# Mutating a nanobody against a mycobacterial DUF732 protein

How does a binder cover an oily patch ringed by negative charge? That is the problem posed by this DUF732 domain-containing protein from Mycobacteriaceae. Its helices present methionines, leucines and a phenylalanine, which favor burial, beside aspartates and glutamates, which need water or polar partners.

Target sequence: MALLKTLTVCAALTTAAGALSAPAAADDALFVDMLDMVGISVGDSATAVAVGRGVCASLDSGQQLPAVVEQLSATHGITVEDASMVAGFSVAEYCDHHEGALKPG

Starting nanobody, the first lead: QVQLQESGGGLVQAGGSLRLSCAGSGRTSSLVFTAWFRQAPGKEREFVSSIYSSSGITVYRDSVKGRFTIARDNAANAVYLQMNSLKPEDTAVYYCAAFSRLDGESYWGQGTQVTVSS

In silico complex, binder last:
């Protein structure tokens, strides 16, 4: 169920100030919005962004995707399936050079 | 303003295949993310698969990995979901959704029914 966030309505009123384009925040906002669309909660927006970037840091350090997924599941009390989706969105948004880790195996 | 229209649903026997189409119209160049969701009777809507416009990276729910393939056809302005090895538990209304970075809005189609008989 999507929350109708009245907050965005207020931002729409400043379309003349269409400088709501915050380049770094826009990428983070997409990530947060995707988690909301799929119904996965790992905390507030800042926490969600940190989680996404943390997935990439773990993969950069050489950790394997299944281990990262299990850690996410345990840490945030979400299912392994939800954690797998979080990891997938994290790679897509923050570290696309790890795309190979997402391939069906 | 973006409009999405799903098609390709239907009745199929278990083990069969269907290809869903999500055709977009309007300001579709602003879409950065397109996804499929599904909702079975009495259940909450769930994510199935997604594709990013710029990178082409795909994400799949675990239960459909290896069976479903999402792909984008820019010439047709459409996103497809190829569903193979269908199971009765795949029975649901399938929805196409997309997110526009330009206006910060998500857009949803009306849904297409997929029924997999055993």
């Amino acid at each position: 169920m999507a929350l109708l966030k009245t907050l965005t309505v207020c931002a729409a009123l400043t379309t003349a100030a269409g400088a709501l384009s915050a380049p770094a925040a826009a990428d983070d906002a997409l990530f947060v919005d995707m988690l909301d669309m799929v119904g996965i909660s790992v905390g507030d927006s800042a926490t969600a962004v940190a989680v996404g970037r943390g997935v990439c840091a773990s993969l950069d350090s050489g950790q394997q995707l299944p281990a990262v997924v299990e850690q996410l599941s345990a840490t945030h009390g979400i299912t392994v399936e939800d954690a797998s989706m979080v990891a997938g969105f994290s790679v897509a948004e923050y570290c696309d050079h790890h795309e190979g880790a997402l391939k069906p195996g | 303003q973006v409009q999405l229209q799903e098609s390709g649903g239907g009745l199929v026997q278990a083990g069969g295949s269907l290809r869903l189409s999500c055709a977009g119209s309007g300001r579709t160049s602003s879409l950065v993310f397109t996804a499929w969701f599904r909702q079975a009777p009495g259940k909450e809507r769930e994510f199935v698969s997604s594709i990013y416009s710029s990178s082409g990276i795909t994400v799949y729910r675990d239960s459909v990995k290896g069976r479903f393939t999402i792909a984008r056809d820019n010439a047709a302005n459409a996103v497809y979901l190829q569903m193979n090895s269908l199971k009765p538990e795949d029975t649901a209304v399938y929805y196409c959704a997309a997110f526009s970075r330009l206006d910060g809005e998500s857009y949803w189609g009306q849904g297409t029914q997929v029924t997999v008989s055993s």

Every structure and binding outcome here is computed, not measured. Numbering runs sequentially along each chain, without an antibody scheme. Mutated residues belong to the nanobody, and the partners they touch belong to the target.

## Valine, asparagine, threonine and lysine in place of Phe33, Ser50, Tyr52 and Arg101

Phe33 and Tyr52 share target Met34, Ser50 grazes Phe89, and Arg101 pairs with Asp27. Would this variant be preferred over the current lead?

No, the lead is predicted to bind far better. The variant has no reliable pose, perhaps because two rings leave the oily patch.

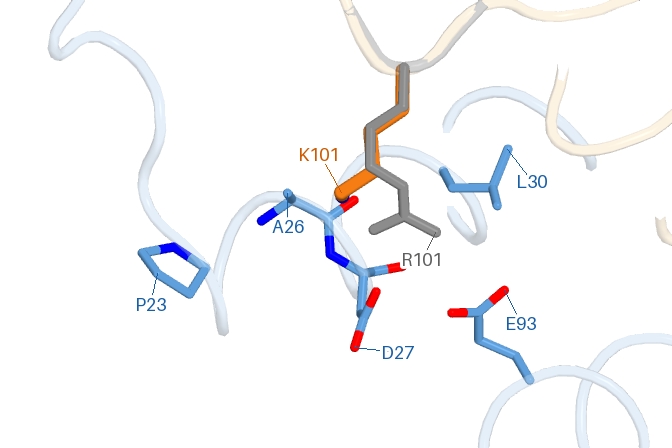
Lysine (new, orange) in place of Arg101 (old, gray), overlaid on the lead's pose near target Asp27 and Glu93 (blue). Here and below, any dashes link polar atoms that lie close in one sampled model; the text follows the consensus of the predictions, so the two can differ.

## Proline, leucine, histidine and leucine in place of Tyr52, Ile57, Phe99 and Arg101

Tyr52 and Ile57 meet target Ala92, Phe99 covers Leu30 and Asp33, and Arg101 reaches Asp27. Should we expect improvement?

No, expect a steep decline. No dependable complex emerges, though proline could plausibly distort CDR2, the second binding loop.

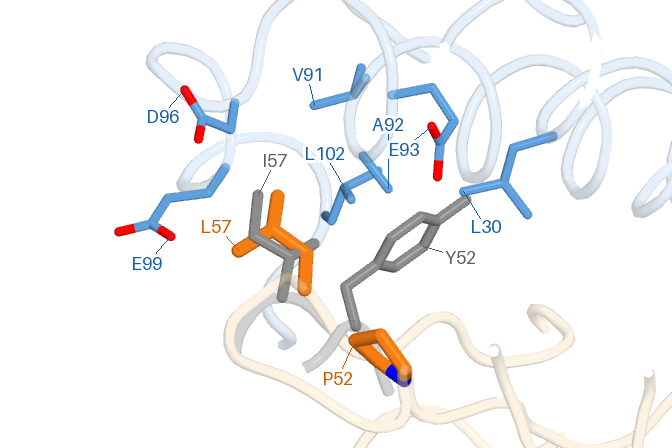
Leucine in place of Ile57 and proline in place of Tyr52, near target Ala92 and Asp96.

## Lysine in place of Ile57, threonine in place of Phe99

Ile57 lies against target Ala92, Asp96 and Glu99, and Phe99 against Leu30 and Asp33. What happens to binding?

Predicted binding gets weaker. Lys57 forms a salt bridge with Asp96, but Thr99 only brushes Met37. The charge pair probably cannot repay the lost ring's packing.

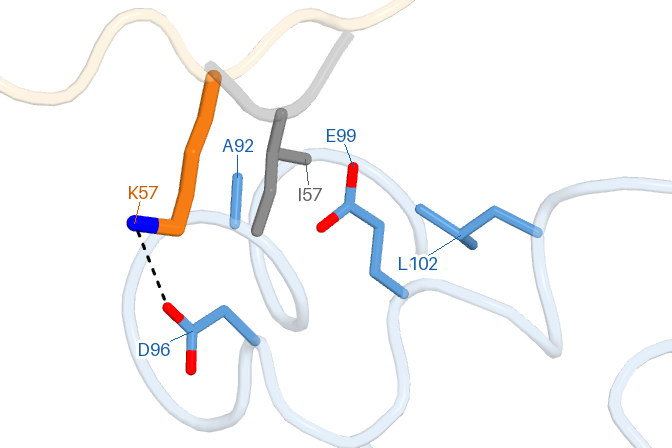
Lysine in place of Ile57, near target Ala92 and Asp96.

## Glutamate in place of Ile57, threonine in place of Val59

Ile57 touches target Asp96 and Glu99, while Val59 rests on Gly88 and Phe89. Would this variant beat the current lead?

No, the lead is far ahead in predicted binding. The pose is uncertain, but glutamate may be repelled by the neighboring acids.

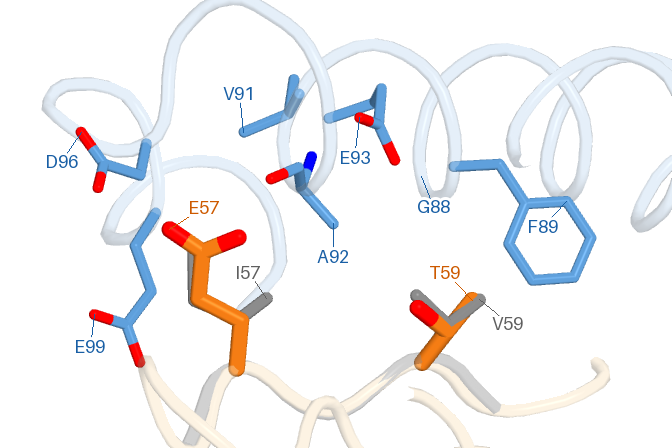
Glutamate in place of Ile57 and threonine in place of Val59, overlaid near target Phe89 and Asp96.

## Proline, leucine, proline and asparagine in place of Ser50, Tyr52, Ile57 and Phe99

Ser50 skims target Phe89, Tyr52 and Ile57 share Ala92, and Phe99 covers Leu30. Should the binder improve?

No, expect a large decline. No convincing pose is found; two prolines, each lacking a backbone hydrogen-bond donor, may disrupt CDR2.

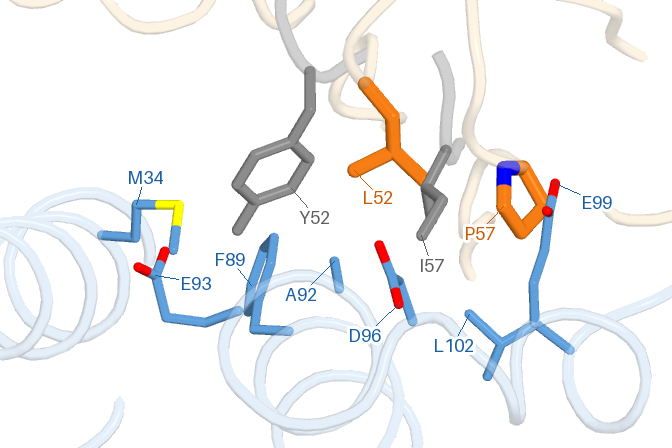
Leucine in place of Tyr52 and proline in place of Ile57, overlaid near target Met34 and Ala92.

## Valine, histidine, lysine and leucine in place of Tyr52, Ile57, Arg101 and Ser106

The old residues touch target Met34, Ala92, Asp27 and Met37, respectively. What happens if all four change?

Modelled binding gets much weaker. With the placement unresolved, contacts cannot explain why.

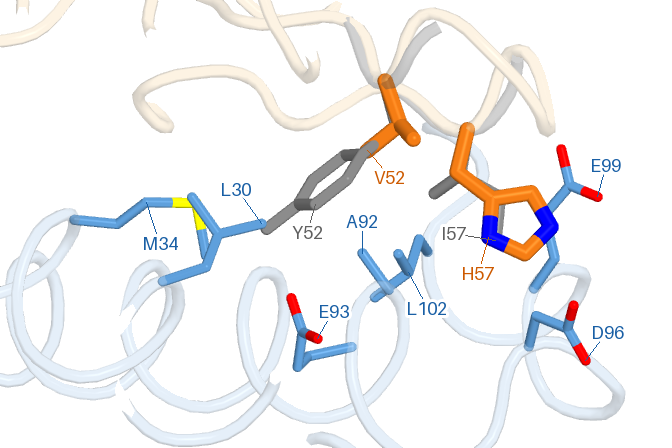
Histidine in place of Ile57 and valine in place of Tyr52, overlaid near target Met34 and Ala92.

## Methionine, tyrosine, valine and tyrosine in place of Val32, Ile57, Ala97 and Phe99

Val32 and Phe99 share target Leu30, Ile57 meets Ala92, and Ala97 grazes Met37. Would this variant be preferred?

No, the prediction strongly favors the current lead. Four larger side chains might crowd the interface, but no trustworthy pose confirms this.

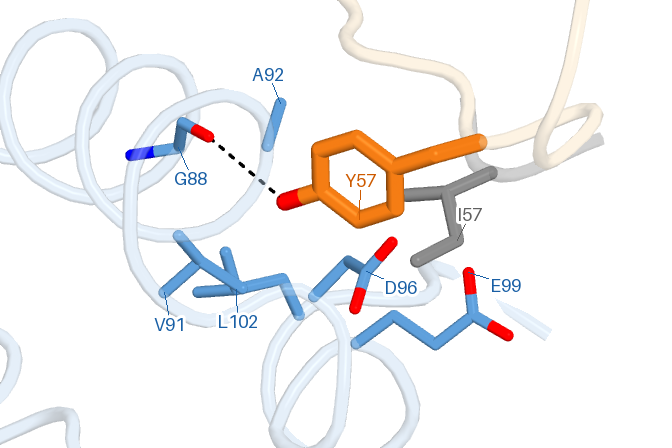
Tyrosine in place of Ile57, near target Ala92 and Glu99.

## Tyrosine, serine, leucine and alanine in place of Ser50, Ile57, Arg101 and Ser106

Ser50 brushes target Phe89, while the others contact Ala92, Asp27 and Met37, respectively. Should we expect a gain?

No, expect a decline. The nanobody docks differently, with Tyr50 on Val38 and Met85, Leu101 on Leu65, Ala106 on Ala92, and Ser57 scarcely reaching Glu81. These contacts apparently fall short of the old packing and salt bridge.

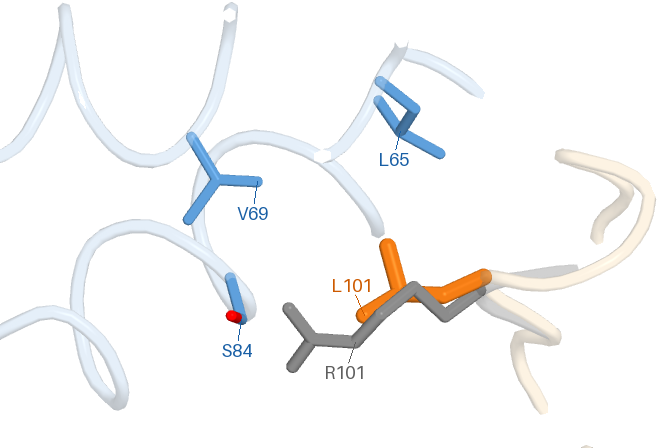
Leucine in place of Arg101, with the lead overlaid on the new pose near target Leu65.

## Tryptophan in place of Phe33, tyrosine in place of Phe99

Phe33 sits against target Met34 and Phe89, and Phe99 against Leu30 and Asp33. What happens to binding?

It is predicted to improve greatly, and this variant becomes the current lead. Both rings keep those partners, while Trp33 adds Met37 and Tyr99 hydrogen-bonds to Asp33. Wider nonpolar coverage, a hydroxyl partner for the acid, or both could be responsible.

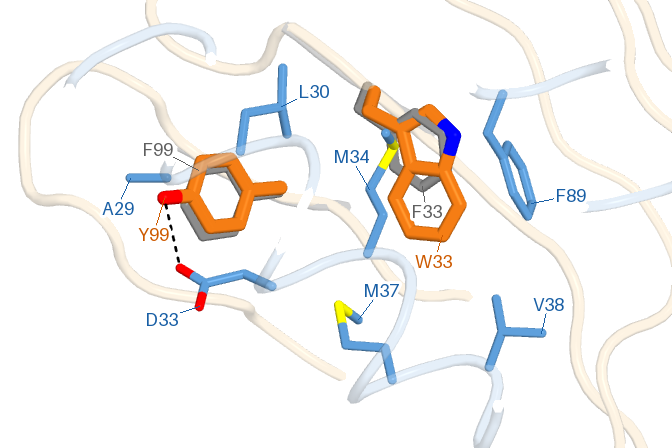
Tryptophan in place of Phe33 and tyrosine in place of Phe99, near target Asp33 and Met37.

## Isoleucine, histidine, isoleucine and tyrosine in place of Val32, Tyr52, Thr58 and Arg101

Val32 touches target Leu30, Tyr52 spans Met34 and Ala92, Thr58 skims Leu102, and Arg101 pairs with Asp27. Would this variant be favored?

No, the current lead is predicted to bind far better. Ile32 keeps Leu30, and His52 hydrogen-bonds to Glu93 but leaves Met34. Ile58 and Tyr101 find no lasting partners. Lost packing and charge pairing probably outweigh the new bond.

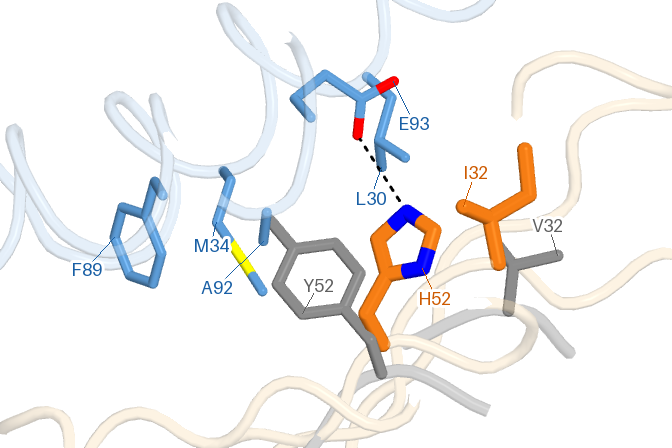
Histidine in place of Tyr52 and isoleucine in place of Val32, near target Leu30 and Glu93.

## Leucine in place of Tyr52, phenylalanine in place of Trp33, Ile57 and Tyr99

Trp33 covers target Met34, Met37 and Phe89, Tyr52 and Ile57 share Ala92, and Tyr99 hydrogen-bonds to Asp33. Should we expect improvement?

Yes, improvement is expected, making this the current lead. The pose shifts: Leu52 settles on Gly88 and Phe89, and Phe57 on Leu65, Ser84, Gly88 and Leu102. Phe33 adds Val38, while Phe99 loses the hydrogen bond but gains Met34 and Met37. Nanobody Ser54 now hydrogen-bonds to target Glu99.

Positions 33 and 99 have reverted, so Leu52 and Phe57 together account for the gain over the start. They probably suit the open helix surface at Gly88, which has no side chain to obstruct them.

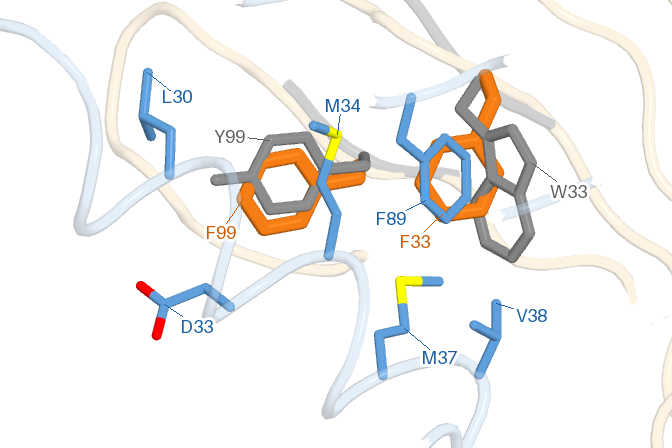
Phenylalanine in place of Trp33 and Tyr99, with the earlier binder overlaid on the new pose near target Met34 and Met37.

## Histidine, tyrosine, arginine and serine in place of Phe33, Ser50, Leu52 and Ala98

Phe33 and Leu52 share target Phe89, while Ser50 and Ala98 lightly touch Met85 and Met37. What happens to binding?

Computed binding weakens sharply. In a shifted pose, Arg52 pairs with Glu93 and Tyr50 meets Met34 and Phe89, but His33 retains only Met34 and nanobody Ser54 loses its hydrogen bond. Polar residues seem poor replacements on this oily surface.

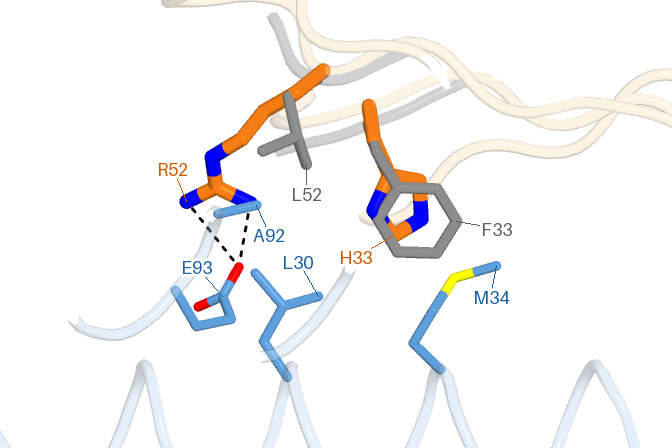
Arginine in place of Leu52 and histidine in place of Phe33, with the lead overlaid near target Met34 and Glu93.

## Tryptophan in place of Val59, tyrosine in place of Ala97

Val59 rests against target Glu81, Ser84 and Met85, and Ala97 just reaches Met37. Would this variant be preferred?

No, predictions heavily favor the current lead. The large rings may not fit, though there is no reliable pose to check.

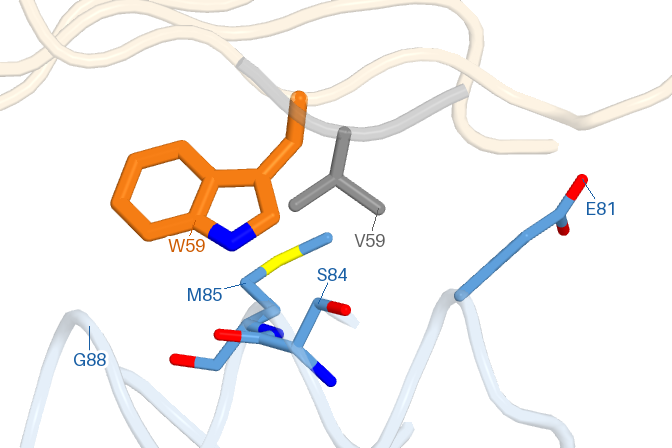
Tryptophan in place of Val59, near target Glu81 and Met85.

## Asparagine, histidine, tryptophan and leucine in place of Val32, Ser54, Ala98 and Arg101

Val32 meets target Met34, Ser54 bonds to Glu99, Ala98 grazes Met37, and Arg101 now pairs with Glu93. Should binding improve?

No, expect a severe decline. The docking is uncertain, but replacing two partners of the acidic rim may contribute.

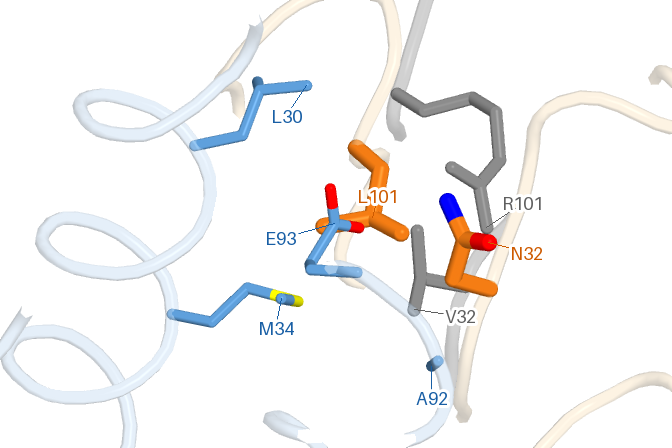
Leucine in place of Arg101 and asparagine in place of Val32, overlaid near target Met34 and Glu93.

## Valine in place of Phe33, glycine in place of Phe99

Both rings press against target Met34 and Met37. What happens without them?

Predicted binding gets far weaker. Val33 keeps Met34 and Phe89 but misses Met37 and Val38, and Gly99 makes only glancing contact. The smaller residues probably leave the patch underfilled.

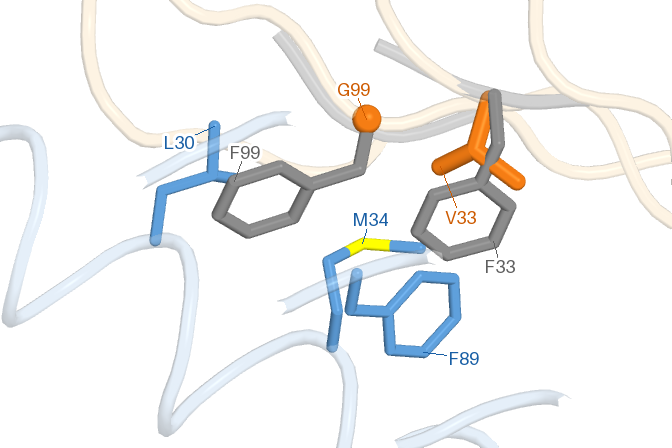
Valine in place of Phe33 and glycine in place of Phe99, with the lead overlaid near target Leu30, Met34 and Phe89.

## Leucine in place of Phe33, aspartate in place of Phe99

Besides those methionines, Phe33 touches target Val38 and Phe89, and Phe99 touches Leu30 and Asp33. Would this variant be favored?

No, the current lead is modelled to bind far better. Leu33 loses Val38, Asp99 retains only Met34, and nanobody Ser54 loses its bond. Aspartate likely suits neither the oily surface nor the target's nearby Asp33.

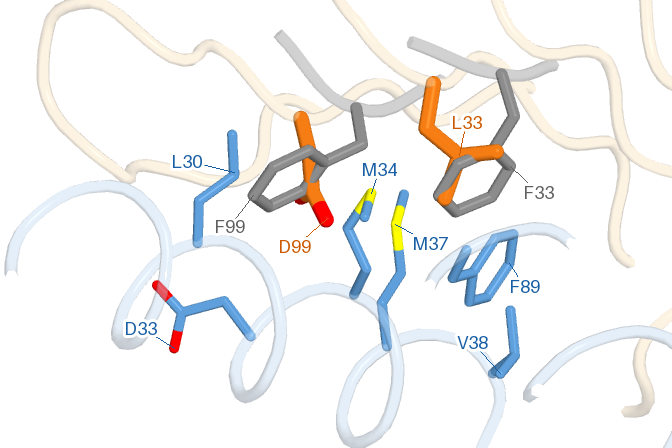
Leucine in place of Phe33 and aspartate in place of Phe99, near target Asp33 and Met34.

## Asparagine in place of Arg101, valine in place of Gly104

Arg101 forms a salt bridge with target Glu93, and Gly104 skims Leu30 and Asp33. Should we expect improvement?

No, expect a large decline. No clear pose emerges; the lost charge or reduced loop flexibility could be responsible.

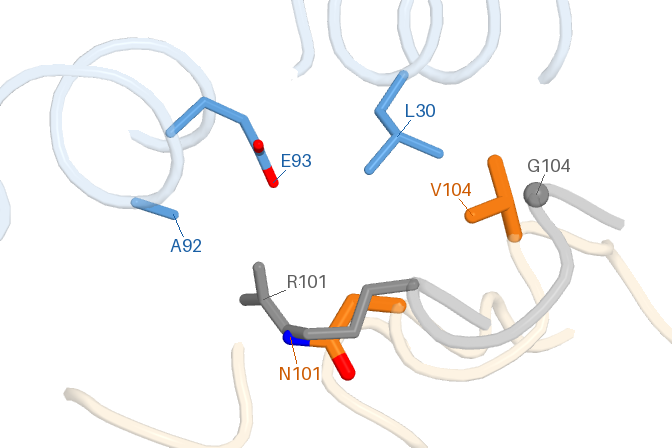
Asparagine in place of Arg101 and valine in place of Gly104, overlaid near target Leu30 and Glu93.

## Leucine in place of Tyr52, phenylalanine in place of Ile57

The best design carries just these two mutations and is predicted to bind far better than the start.

Final sequence: QVQLQESGGGLVQAGGSLRLSCAGSGRTSSLVFTAWFRQAPGKEREFVSSILSSSGFTVYRDSVKGRFTIARDNAANAVYLQMNSLKPEDTAVYYCAAFSRLDGESYWGQGTQVTVSS

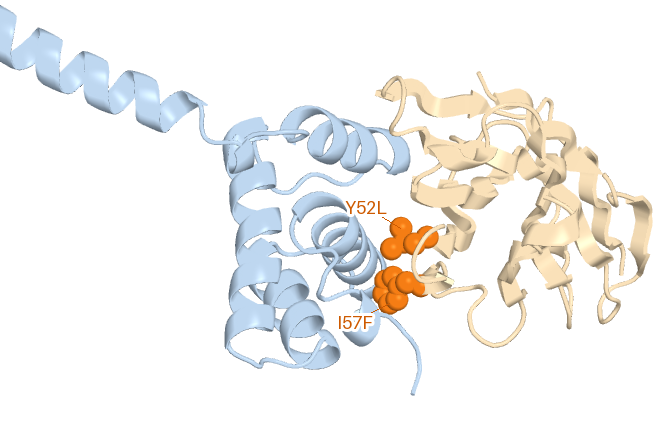
The final complex, with the target pale blue, the nanobody pale orange, and its Leu52 and Phe57 side chains as orange spheres.

The predictions favor aromatic rings at nanobody positions 33 and 99, covering target Leu30, Met34, Met37 and Phe89. They favor nonpolar Leu52 and Phe57 together around target Gly88, with compact Val59 against Met85. Nanobody framework residues Phe37, Phe47 and Trp108 extend this oily face. At the rim, the favored design keeps a hydrogen-bonding Ser54 for target Glu99 and a positive Arg101 for Glu93.

Because mutations always came in groups, rules for single positions remain inferences. Still, the predictions argue against small or polar replacements for the central rings, prolines in CDR2, added acids beside the target's own, and trading nonpolar packing for a lone salt bridge.